The target was the endoribonuclease YoeB from an unclassified Synechococcus.

Target sequence: MWRLLFTKDAEKDMANLFSVAPSTRKKVLELLQTIQEDPRRPPYKALKGDLKGALSRRVNHKHRLVYEILPEEKLVKMIPALTHYGD

Starting nanobody, numbered sequentially along the chain: QVQLQESGGGLVQPGGSLRLSCAASGFTVGDYDMSWVRQAPGEGREWVSYIDASGGPIYYADSVKGRFTIARDNVKNTLYLLMDSLKSDDTAVYYCARFSIVPVSPDWSLMELVWGQGTQVTVSS

Computed backbone of the complex, before any changes:
């Protein structure tokens, strides 16, 4: 099982995301559990450009969880990404 | 030591009621986001209900909305799930869970999801 690490900015984004709606909170918890079990399990989107190497998963029509996989340490680094219209 | 202990499960007929309890030790239930999660045989885990630390919005899965009630008692340090109008589809092991993100260094925090051992609910005619 992978360990999920949050930067302080990612924690702030997570707290904001939890306040959006109860259904959004449920989806986020389900996605975090999926990422912890297997961070590469489809569906996900591999990001390009400045975030090359990061993956994202849809929470709802506005929000995605973004993360990097650190396979040598068996860690997942959660990246600040509350709202991404420029996905 | 942080611990969660579920109780109150059992065998009940369709239409019956049960109250599940989750006794917490090592922390105060009112200070944390708390959940009930169930797992039917051969299935993934389903988040049934959620209550945040501030007593803010309560969530119920559509499958249980109107039938189940989450509550907490900060004096007894206990989380409850009141289940009414039980159906066979409610048969599962029910877990309470504490979700938090815990600082592990000045720069990093770790996701922590603490589970109880579960209590079996069986709804059968």

All structures and binding effects here were predicted from computer models, and none was measured.

Predicted affinity for the target fell after Y50W, I101V, P103E and S109E, so the starting design remained the baseline. Binder S109 had made a backbone hydrogen bond with target F6 and another hydrogen bond with target E11, where I101 also packed. Binder Y50 had lain against target R25, and P103 had grazed target K8. A glutamate beside E11 could have been repelled, but the mutant had no reliable pose to confirm this.

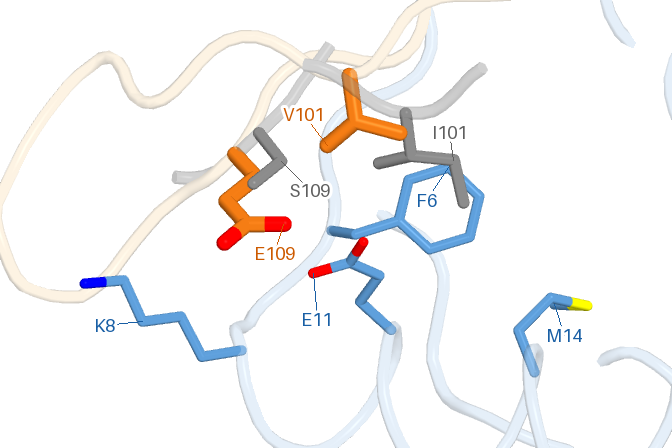
S109E and I101V are shown with old side chains in gray, new ones in orange, and target F6, K8, E11 and M14 in blue. These views use one predicted model apiece and draw its polar contacts as dashes; some don't hold up in repeat predictions, and the text doesn't count them.

When W108E was introduced, binding was predicted to weaken. This CDR3 tryptophan had covered target L5, F6, T7 and K77. The mutant could not be placed with confidence, but a short, charged side chain was probably a poor substitute for a broad ring lying on the target's strand.

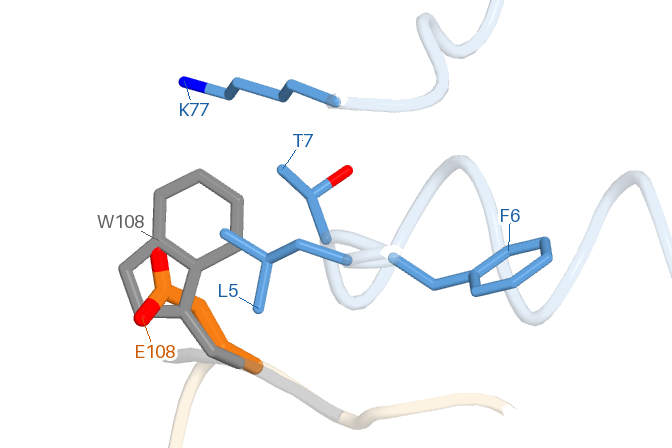
W108E is shown beside target L5, F6, T7 and K77.

The next mutant combined D52Y and P57M in CDR2, and its computed affinity was lower than the baseline's. Binder D52 had formed a salt bridge with target R25, whereas P57 had hardly reached target P22. Losing the charge pair was a plausible cause, although the changes were not separated and the new pose was uncertain.

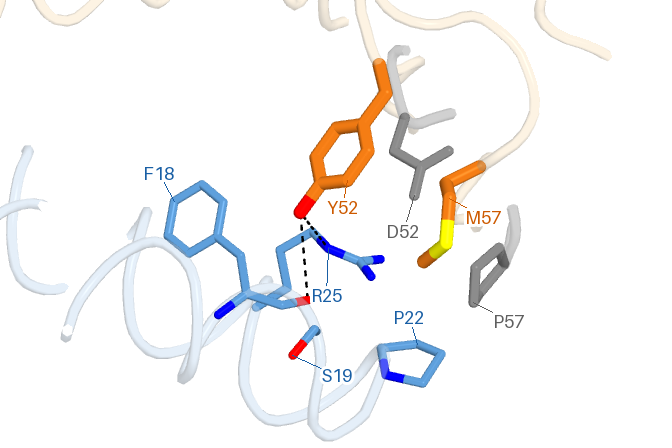
D52Y and P57M are shown with target F18, S19, P22 and R25.

I101L was predicted to benefit binding, and this mutant became the baseline. The isoleucine in CDR3 had touched target F6, E11 and M14, and leucine kept F6 and E11. The contacts alone did not explain the gain. Moving the branch point away from the backbone may have let an equally hydrophobic side chain settle more comfortably.

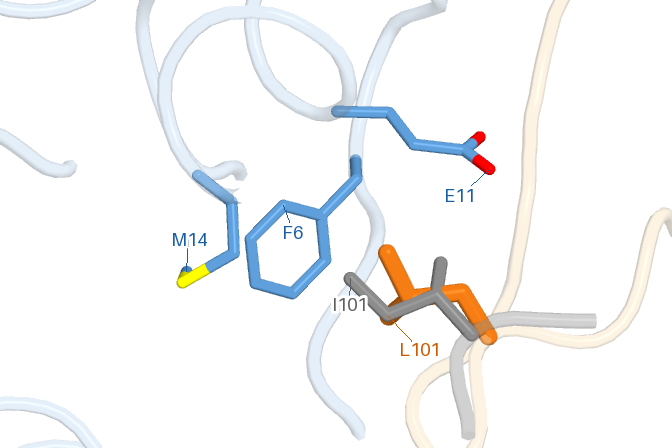
I101L is shown against target F6, E11 and M14.

The modelled outcome of D33Y with M111I was a large loss, with no dependable pose. D33 in CDR1 had supplied another salt bridge to target R25, which tyrosine could not provide. Binder M111 had paired its backbone with target L4 and packed against L4, F6, L32 and Q36, a space that a branched isoleucine may have fitted poorly.

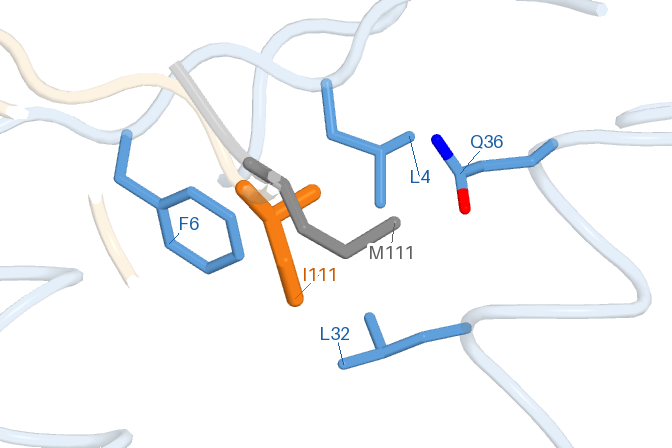
M111I is shown among target L4, F6, L32 and Q36.

Predicted affinity after F99S, L101N, P106A and S109Y was greatly reduced. Binder F99 had rested on target F18, L29 and L32, and binder P106 had made a backbone hydrogen bond to target K8. The new contacts were unresolved, but polar residues at 99 and 101 probably sacrificed hydrophobic packing, while tyrosine at 109 may have crowded target F6 and E11.

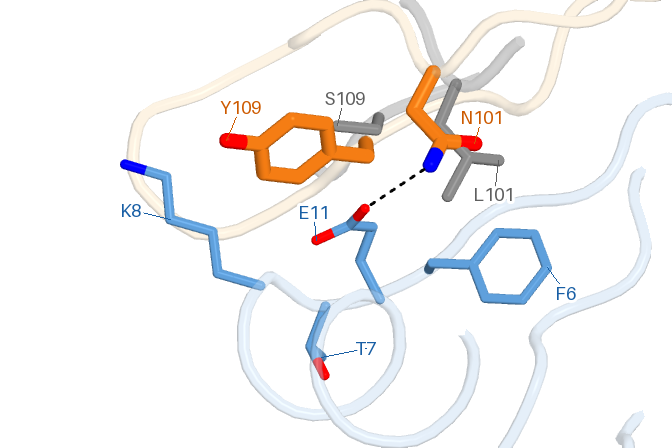
S109Y and L101N are shown with target F6, T7, K8 and E11.

With L101I and P106Y introduced, binding was expected to weaken. The first change restored the less favored isomer beside target F6 and E11. The second removed a proline that may have shaped the loop for its bond to target K8, though without a trustworthy pose its share of the loss was unclear.

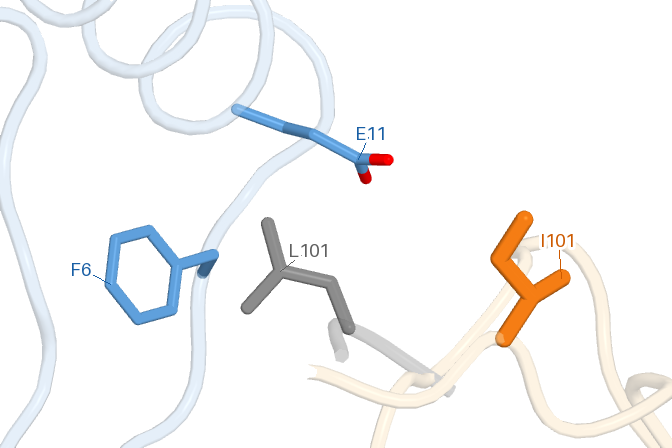
L101I is shown laid onto the earlier design's pose, beside target F6 and E11.

Another mutant carried F99L, V104G, L110W and E112D, and its computed affinity was much lower. Binder L110 had packed on target R3 and L5, while V104 had only brushed L5 and E112 had no steady partner. Losing the ring at 99, enlarging 110 or loosening the loop with glycine could each have mattered, but no convincing pose emerged to distinguish them.

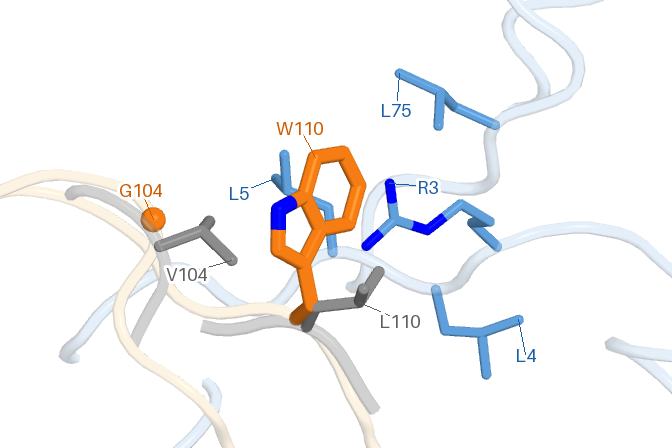
L110W and V104G are shown near target R3, L4, L5 and L75.

W108F with L110R was predicted to be roughly neutral and was not carried forward. Binder F108 kept target T7 and K77 but lost L5 and F6. Binder R110 kept target L5 but lost R3, perhaps because their charges repelled. A new backbone hydrogen bond between binder D107 and target K8 may have offset the lost packing.

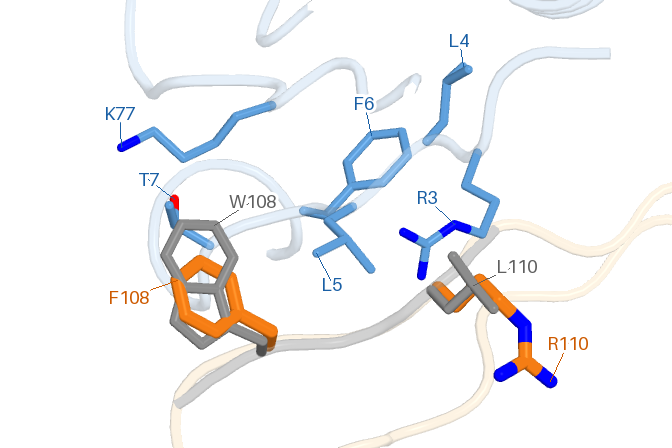
W108F and L110R are shown along target R3 to T7 and K77.

The modelled result of D33E, L101V, D107Q and W108Q was a large loss, and the binder's placement was uncertain. Position 33 kept its charge, and D107 had only skimmed target F6, T7 and K8. Suspicion therefore fell more on shortening L101 and removing the ring at 108, both of which had packed on target F6.

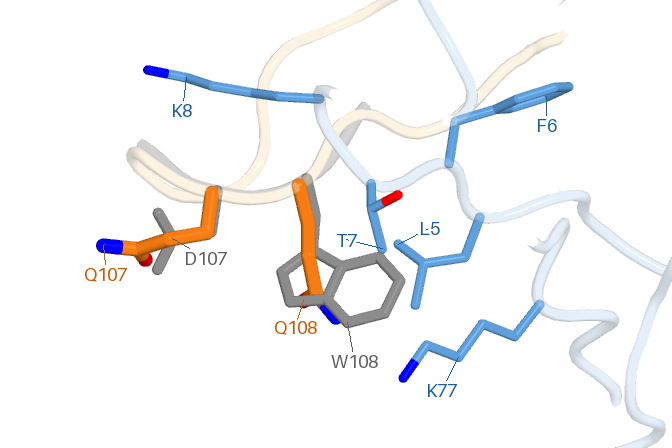
W108Q and D107Q are shown with target L5, F6, T7, K8 and K77.

Predicted affinity after Y59F and L101Q dropped sharply. Binder Y59, which had lain on target P22, lost only its hydroxyl, whereas position 101 gained a polar amide where leucine had met target F6. The latter seemed more disruptive, but there was no reliable pose or separate mutant to check this.

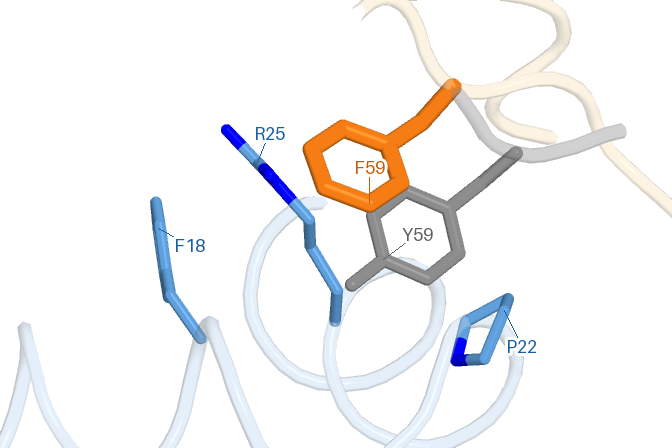
Y59F is shown beside target F18, P22 and R25.

When Y59D, L101V, W108D and S109L were introduced, binding was predicted to weaken greatly. Aspartates replaced the rings that had covered target P22 and the strand from L5 to T7, and leucine at 109 had no hydroxyl to offer target E11. Several supports were probably lost together, and the mutant found no well-defined position.

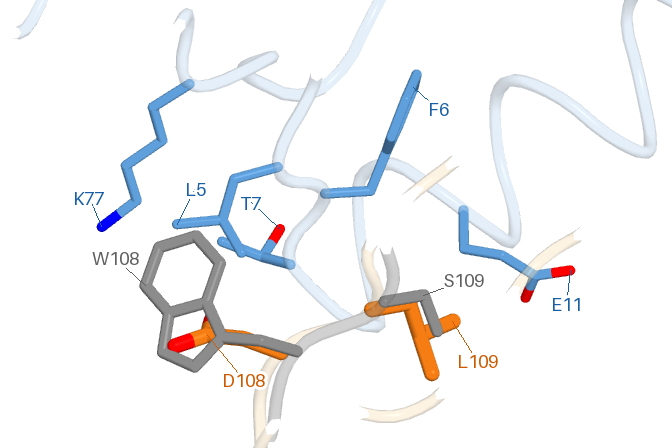
S109L and W108D are shown with target L5, F6, T7, E11 and K77.

Next came L113I, near the end of CDR3, which lowered computed affinity. Both side chains made only glancing contact with target Q36, so the contacts left the loss unexplained.

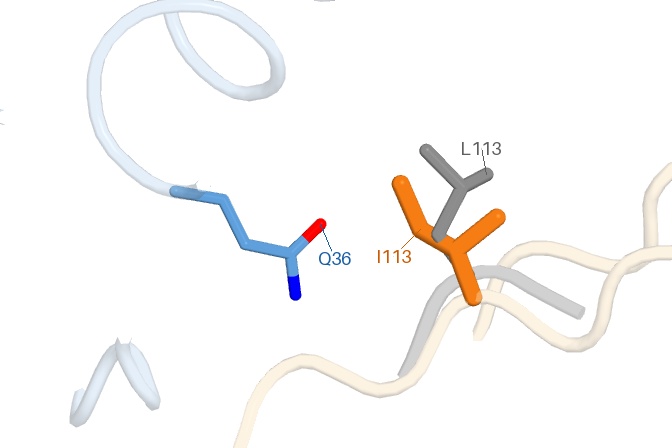
L113I is shown beside target Q36.

W108F with L113F was predicted to be beneficial, and both changes entered the baseline. Where leucine had scarcely met the target, F113 packed on L29 and Q33 of a target helix. Binder F108 kept target L5 and T7 but gave up F6 and K77, and the backbone bond from binder D107 to target K8 appeared again. The longer reach at 113 was an attractive explanation, although neither change was tested alone.

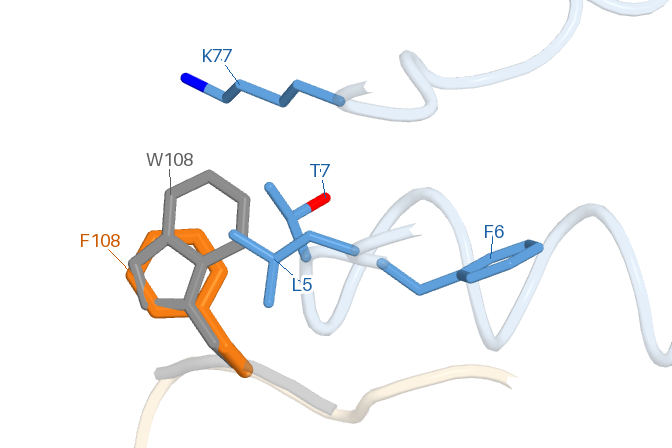
W108F is shown against target L5, F6, T7 and K77.

The modelled outcome of D33E, Y50I, L110Y and M111A was an improvement, and all four were kept. Binder Y110 retained packing on target R3 and L5, reached L75 and added a hydrogen bond to R3, as suits a ring with a polar tip. Binder A111 lost target L32 and Q36 but preserved the backbone bond to L4, and binder E33 maintained the salt bridge with target R25.

In CDR2, I50 still touched target K26 but lost the tyrosine's packing on R25 and its hydrogen bond to the P22 backbone. Binder I58 and Y59 gained contacts with target R25 and S23, respectively, and framework W47 traded packing on target K26 for a backbone hydrogen bond to E30. The gain could not be assigned to any one change.

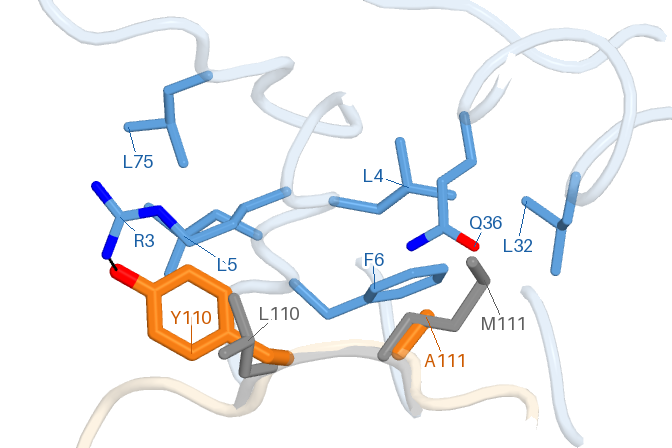
M111A and L110Y are shown with target R3 to F6, L32, Q36 and L75.

Predicted affinity after E33D was about the same, so the baseline kept E33. Either acid formed the salt bridge with target R25, and binder W47 regained contact with target K26. Side-chain length seemed to matter little here, suggesting that the preceding gain came from among the other three changes.

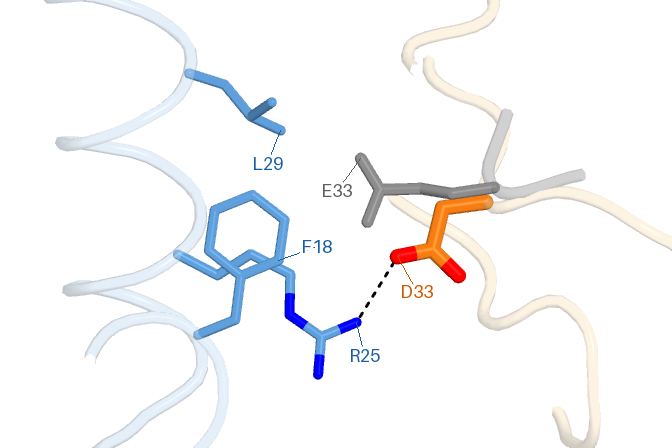
E33D is shown with target F18, R25 and L29.

With E33I, L101I, Y110I and F113E introduced, binding was expected to weaken greatly. Binder I33 touched target F18 instead of pairing with R25, and binder I110 retained only packing on target R3. Binder E113 left target L29, L32 and Q33 and merely grazed M1 and Q36, while binder I101 kept leucine's partners. The lost salt bridge, hydrogen bond and aromatic packing probably added up.

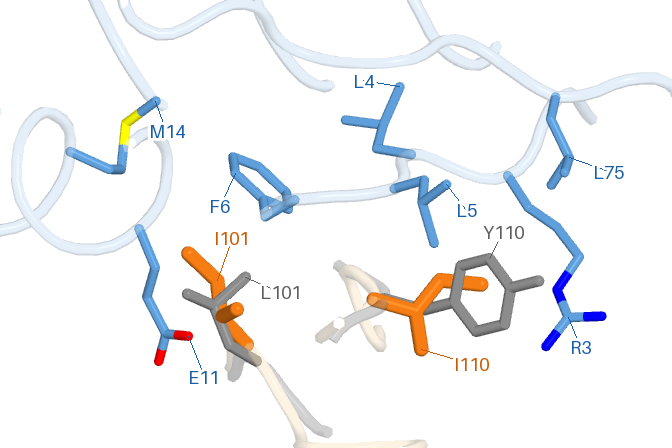
Y110I and L101I are shown with target R3 to F6, E11, M14 and L75.

The best design overall carried D33E, Y50I, I101L, W108F, L110Y, M111A and L113F, and was predicted to bind far better than the start, with a confidently modelled interface.

Final sequence: QVQLQESGGGLVQPGGSLRLSCAASGFTVGDYEMSWVRQAPGEGREWVSIIDASGGPIYYADSVKGRFTIARDNVKNTLYLLMDSLKSDDTAVYYCARFSLVPVSPDFSYAEFVWGQGTQVTVSS

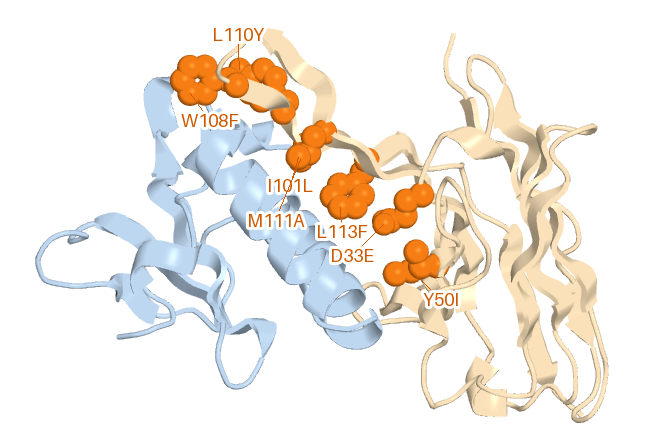
The whole final complex is shown with the target in pale blue, the binder in pale orange and the side chains that differ from the start as orange spheres.

The predictions favored a binder whose CDR3 ran along the target's strand, with the backbones of binder 107, 109 and 111 bonded to target K8, F6 and L4. The preferred side chains there were leucine at 101, an aromatic ring at 108, serine at 109 and tyrosine at 110, with alanine sufficient at 111. Against the target's helices, the models favored rings at binder 47, 59, 99 and 113, and acids at binder 33 and 52 to pair with target R25. They disfavored removing those acids, placing polar residues at 99 or 101, putting an acid at 108 or 113, and enlarging 109, although most of these warnings came from mutants with several changes at once.